The target is a DUF2264 domain-containing protein from Streptomyces subrutilus.

Target sequence: MAGTAVTATWSPYPDVRVYTWLVPAGEWHVRIHRLTTGRPLHTAEAGFCVPAEPGGSPAREAAAGARATASAGNLVAGVRDLAGGRRGEVIRPDPNSHLMWPRTLLPTLRGTLDPGEHWLVTACFAGTEAGGEQRFAQGPAAAAVARAAELASLPGPVRARLAGARSAP

Starting minibinder sequence: MPDETEEEIEASFTLLPVDDDDDDVTATFRAVRSRDGTVTASVEITSSSKESGRRVIRLRLVEL

Every structure and effect described here is predicted, and none rests on a binding measurement.

## Position 8

What happens when the swap E8L replaces a glutamate in the binder's first strand that only grazes the target's Phe48? Predicted binding is improved, and this variant becomes the reference, the best design so far. Leu8 merely brushes the target's His29, so the contacts do not explain the gain.

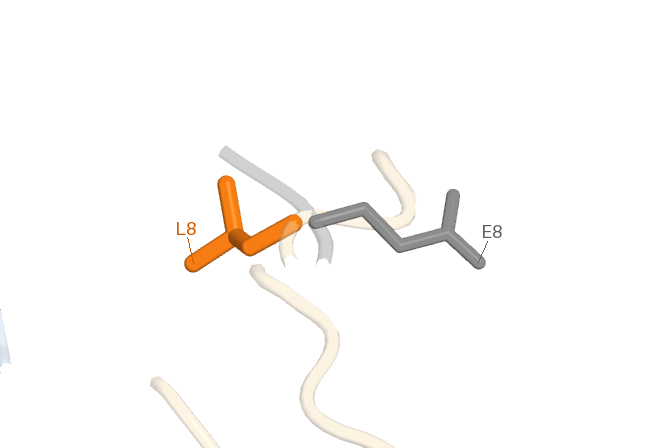
The E8L swap, with no target residue near enough to draw; close-ups show old side chains in gray, new ones in orange and target residues in blue. Dashes in these pictures mark polar contacts in a single prediction; the text goes by what most predictions agree on, which may be fewer bonds.

## Positions 9 and 24

The binder's Ile9 rests on the target's Leu22 and His29, while its loop residue Asp24 skims the target's Tyr13. How do I9H and D24F fare together? They reduce predicted binding. His9 adds the target's Val23 and Pro24 to its partners, Phe24 remains marginal, and the binder's Asp20 loses its salt bridge to Arg39. A polar ring may suit the Leu22 patch poorly, but either swap could be responsible.

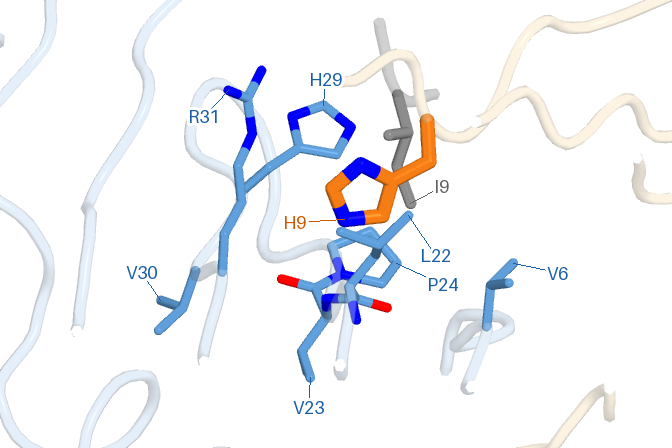
I9H among target residues including Leu22, Val23, Pro24 and His29.

## Positions 13 and 19

The binder's Phe13 spreads across the target's Trp10, His33, Leu35, Thr43, Glu45 and Leu120, whereas Asp19 has no lasting partner. What follows from F13I with D19S? Predicted binding is essentially unchanged, so the reference stays. Ile13 retains Trp10, His33 and Glu45, and Ser19 remains free. A smaller hydrophobic side chain apparently covers enough of this patch.

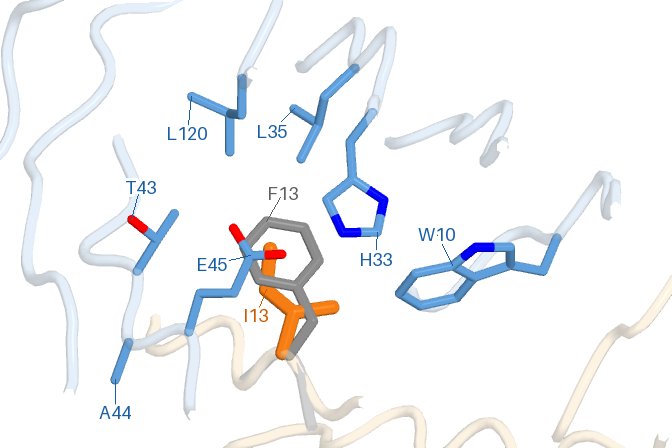
F13I with target residues including Trp10, His33, Leu35 and Glu45.

## Position 57

Ile57, in the binder's fourth strand, lies against the target's Trp10. What does I57Q do? Predicted binding is reduced. Gln57 leaves the ring and hydrogen-bonds to the backbone of the target's Thr9, while the binder's Arg58 and Leu64 lose backbone bonds to Thr9 and Gly3. A polar side chain here probably unsettles the pairing between binder and target strands.

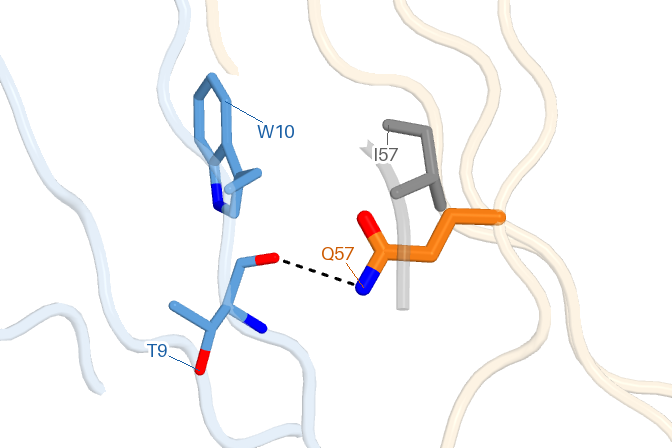
I57Q beside the target's Thr9 and Trp10, with the old binder overlaid on the new pose.

## Positions 61 and 63

Further along that strand, Leu61 sits on the target's Thr4, and Glu63 lightly touches Gly3 and Thr4. What about L61R with E63Q? This pair reduces predicted binding. Both new residues only skim the target, and backbone bonds to its Thr7 and Thr9 disappear. A charge replacing leucine could disturb the strand pairing, though the swaps are not separated.

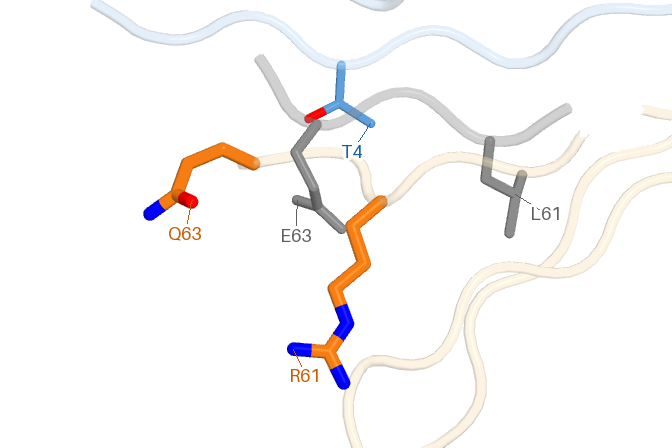
L61R and E63Q near the target's Thr4, with the old binder overlaid on the new pose.

## Positions 8 and 57

How does the binder respond to L8M and I57L, at the residues brushing the target's His29 and resting on its Trp10? Predicted binding hardly changes, and neither swap is kept. Met8 grazes the target's Phe48, while Leu57 trades Trp10 for Thr9 and Arg17 and forms a backbone bond with Thr9. Set beside glutamine, leucine suggests that hydrophobic character matters more at 57 than the Trp10 contact itself.

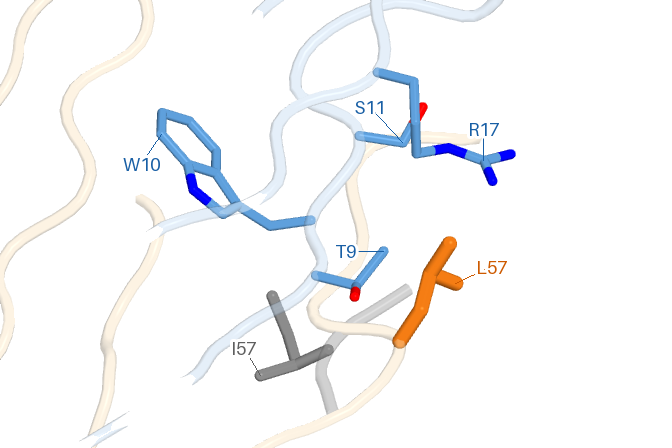
I57L with the target's Thr9, Trp10, Ser11 and Arg17.

## Position 4

Glu4 lies in a binder loop with no steady target contact. Does E4P matter? Predicted binding is about the same, and the reference stands. Pro4 also stays clear of the target, which probably explains the indifference.

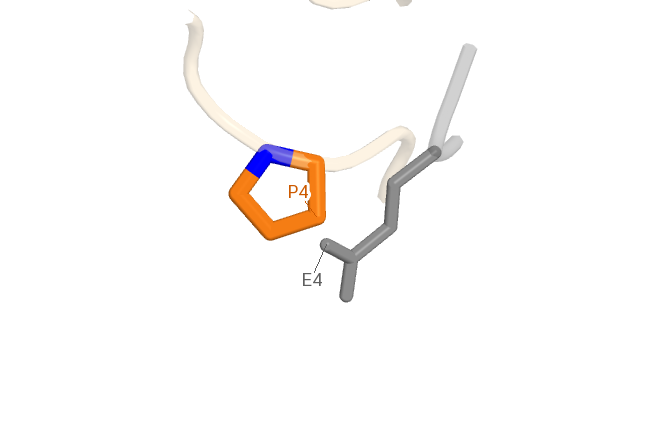
E4P, with no target residue close enough to show.

## Position 17

Pro17 ends the binder's first strand, against the target's Tyr13. What is the effect of P17D? It leaves predicted binding about unchanged and is not adopted. Asp17 forms a salt bridge with the target's Arg39, but the binder's Asp20 loses its own, so one charge pair may simply replace another.

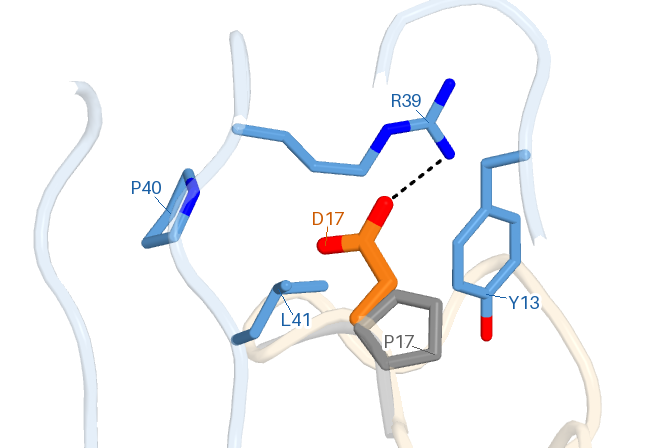
P17D near the target's Tyr13, Arg39, Pro40 and Leu41.

## Position 10

The binder's Glu10 leans on the target's Phe48 and bonds through its backbone to Arg31. How does E10V compare? Predicted binding holds level, as does the reference. Val10 keeps Phe48 without the hydrogen bond, suggesting that neither the bond nor the charge is essential.

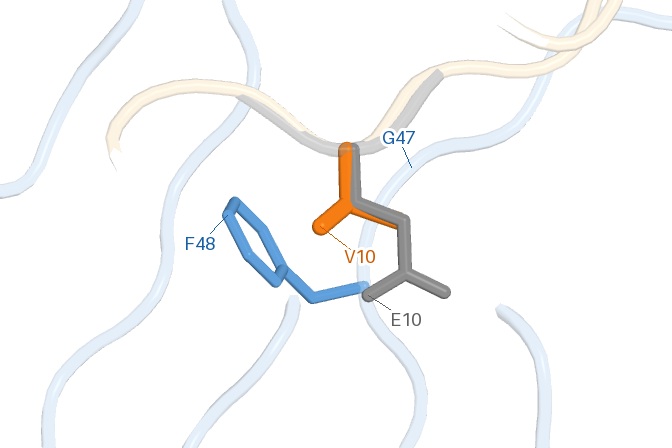
E10V beside the target's Gly47 and Phe48.

## Positions 4 and 58

What if E4P, away from the interface, accompanies R58E, at a binder residue whose backbone pairs with the target's Thr9? Predicted binding is improved, and both swaps enter the reference. Glu58 keeps that bond, the binder's Arg54 now touches the target's Pro12, and its Arg55 lies near the target's Arg17. Since E4P alone made no difference, R58E or the combination is the likely cause. Less positive charge may help near Arg17, although no new salt bridge appears.

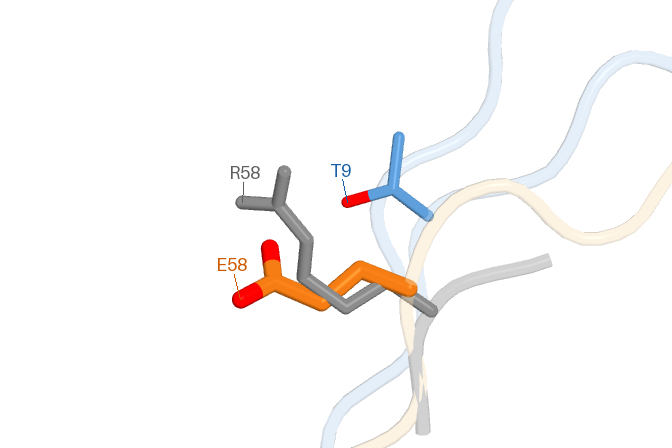
R58E next to the target's Thr9.

## Position 64

The binder's terminal Leu64 bonds to the backbone of the target's Gly3 and touches Gly3, Ala5 and Arg147. What does L64I bring? Predicted binding is effectively unchanged, so Leu64 stays. Ile64 exchanges Arg147 for the target's Leu151 and keeps the rest, apparently an even trade.

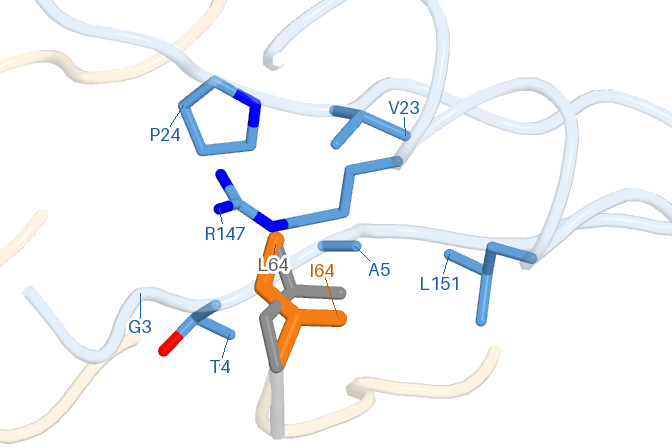
L64I among target residues including Gly3, Ala5, Arg147 and Leu151.

## Position 8 again

In the current reference, Leu8 has no steady target partner. What happens when L8E restores the original glutamate? Predicted binding barely moves, and Leu8 is retained. Glu8 again grazes the target's Phe48. Leucine's earlier advantage may therefore depend on the surrounding sequence.

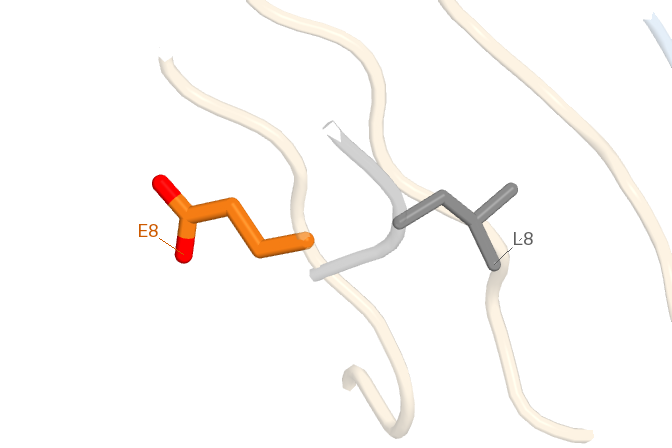
L8E, with no target residue within drawing range.

## Position 11

Ala11, in the binder's first strand, sits against the target's Arg31. How does the larger side chain of A11I fare? Predicted binding is reduced. Ile11 also reaches the target's His29, but neighbouring Glu10 comes off Phe48. The branched side chain may crowd a spot better suited to alanine.

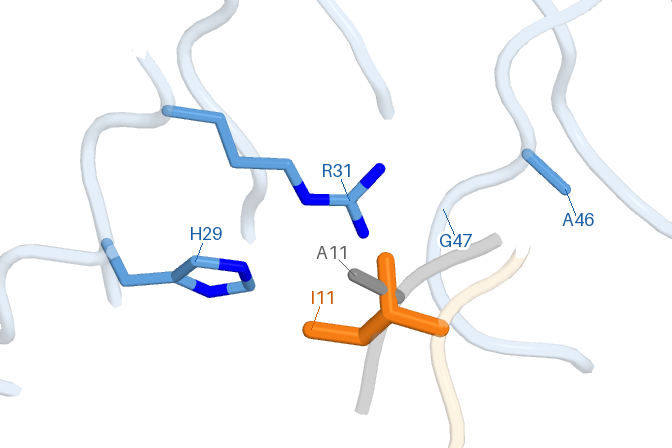
A11I with the target's His29, Arg31, Ala46 and Gly47.

## Positions 8 and 16

The binder's Leu16 pairs its backbone with the target's His42 and touches His42 and Thr43, while Leu8 is free. What do L8E and L16I do together? Predicted binding is much the same, and the reference is kept. Glu8 skims Phe48, and Ile16 loses Thr43 but holds on to His42, perhaps the more important partner.

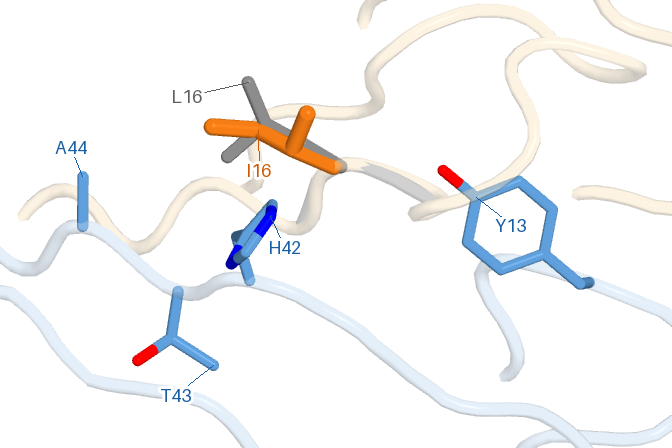
L16I beside the target's Tyr13, His42, Thr43 and Ala44.

## Positions 45 and 64

Ile45, in the binder's third strand, meets the target's Trp10, and Leu64 lies on Gly3, Ala5 and Arg147. What comes of I45L with L64I? The pair improves predicted binding and is carried forward. Leu45 stays on Trp10, and Ile64 again reaches Leu151. The binder's Pro17 gains the target's Arg39 and Leu41, and its Val25 gains a backbone bond to Tyr13. L64I alone changed little, so I45L, alone or with it, may seat the binder better around Trp10.

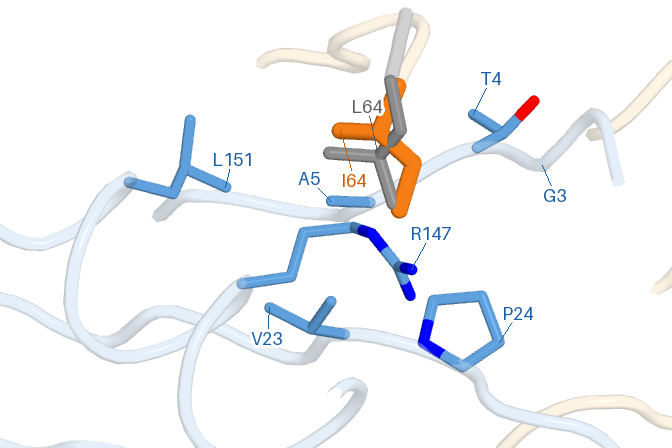
L64I with target residues including Gly3, Ala5, Arg147 and Leu151.

## Positions 31 and 63

Ala31, in the binder's second strand, just reaches the target's Val6, and Glu63 hydrogen-bonds to its Thr4. Where do A31I and E63P lead? Predicted binding is roughly unchanged, and both are set aside. Ile31 settles on Val6 and Leu22, while Pro63 gives up the hydrogen bond. The binder's Ile9 loses Leu22 and its Glu10 loses Arg31 and Phe48, so gains and losses may cancel.

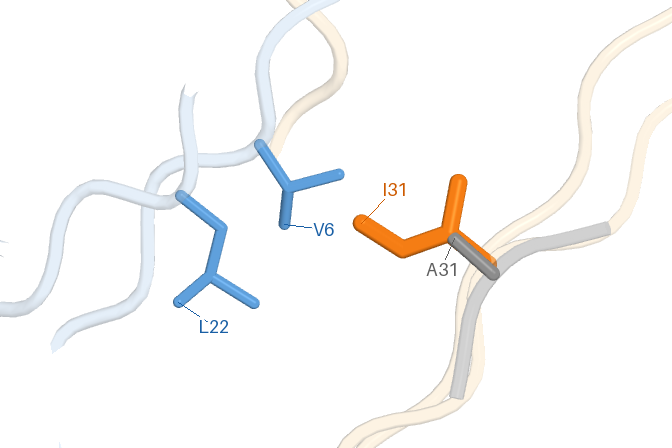
A31I beside the target's Val6 and Leu22.

## Positions 16 and 56

Leu16 holds the target's His42, and Val56, in the binder's fourth strand, brushes Thr9 and Trp10. How about L16I with V56D? Predicted binding is reduced. Ile16 keeps His42 and Asp56 forms a backbone bond with the target's Ser11, but the binder's Pro17 loses Arg39 and Leu41. Because Ile16 was tolerated earlier, suspicion falls on aspartate, a residue generally ill suited to strands.

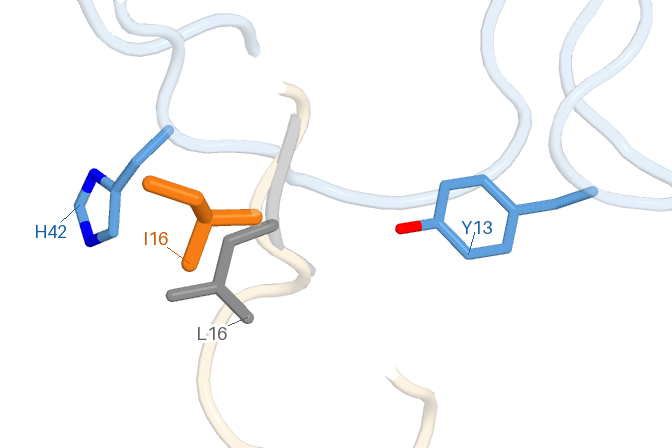
L16I near the target's Tyr13 and His42.

## Positions 45 and 61

The binder's Leu45 rests on the target's Trp10, and its Leu61 on Thr4. What results from L45K with L61F? Predicted binding is greatly reduced, and the pose shifts. Lys45 has no steady target contact, while Phe61 lies across the target's Val6, Thr7, Ala8 and Leu22. A charge beside Trp10, a bulky ring at 61, or both may push the binder out of position.

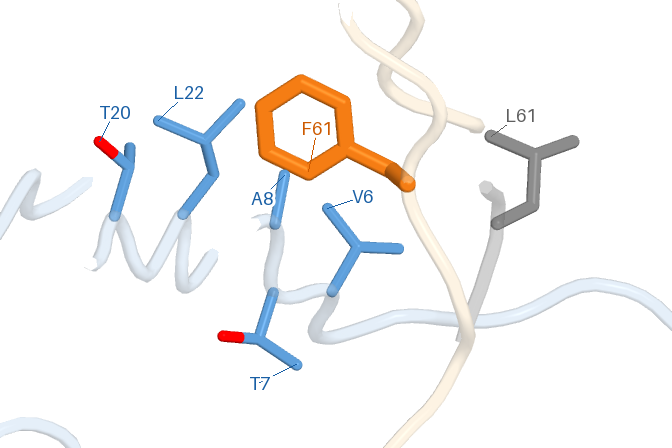
L61F with the target's Val6, Thr7, Ala8, Thr20 and Leu22, the old binder overlaid on the new pose.

## Positions 31 and 56

What happens when A31I and V56D are combined, at binder residues lightly touching the target's Val6 and its Thr9 and Trp10, respectively? Predicted binding is reduced, leaving the reference in place. Ile31 meets the target's Met1, Val6 and Leu22, and Asp56 again bonds to Ser11. The binder's Ile9 and Glu10 lose the same contacts as in the earlier Ile31 variant. V56D is common to two weaker variants, making it the likelier cause, though it is never tested alone.

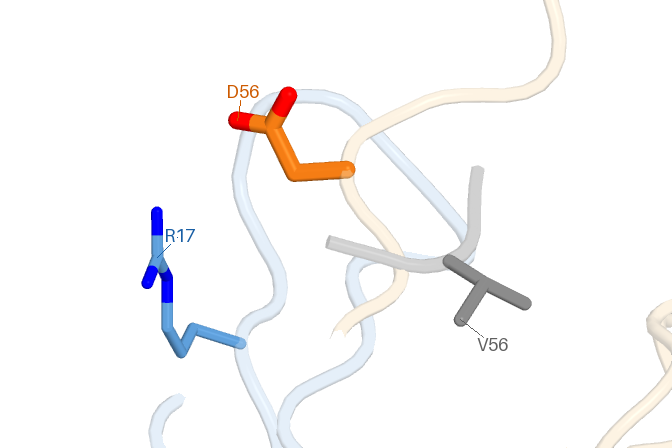
V56D near the target's Arg17, with the old binder overlaid on the new pose.

## What the predictions favor

The best design carries E4P, E8L, I45L, R58E and L64I. Its predicted binding is greatly improved over the start, and its interface is modelled with confidence.

Final sequence: MPDPTEELIEASFTLLPVDDDDDDVTATFRAVRSRDGTVTASVELTSSSKESGRRVIELRLVEI

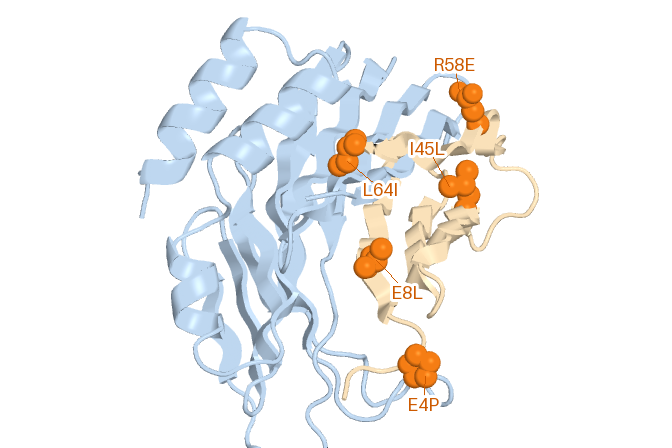
The final complex, with the target pale blue, the binder pale orange and side chains that differ from the start as orange spheres.

The predictions favor a binder that pairs backbones with two target strands. Binder residues 12 to 18 run along the target's Ala46 to Pro40, and residues 55 to 64 along Ser11 to Gly3. Between them, the target's Trp10 is covered by hydrophobic side chains: the binder's Phe13, Leu15, Ala27, Phe29, Leu45 and Ile57. At the edge, the binder's Asp20 and Asp22 meet the target's Arg39.

Within the binder, the results favor leucine at 45, isoleucine or leucine at 57, a small residue at 11, and glutamate at 58 alongside Pro4. Position 13 accepts phenylalanine or isoleucine, and positions 8, 10, 16, 17 and 64 allow some variation. Glutamine at 57 and isoleucine at 11 are best avoided. On the less certain evidence of paired swaps, so are histidine at 9, lysine at 45, aspartate at 56, and arginine or phenylalanine at 61.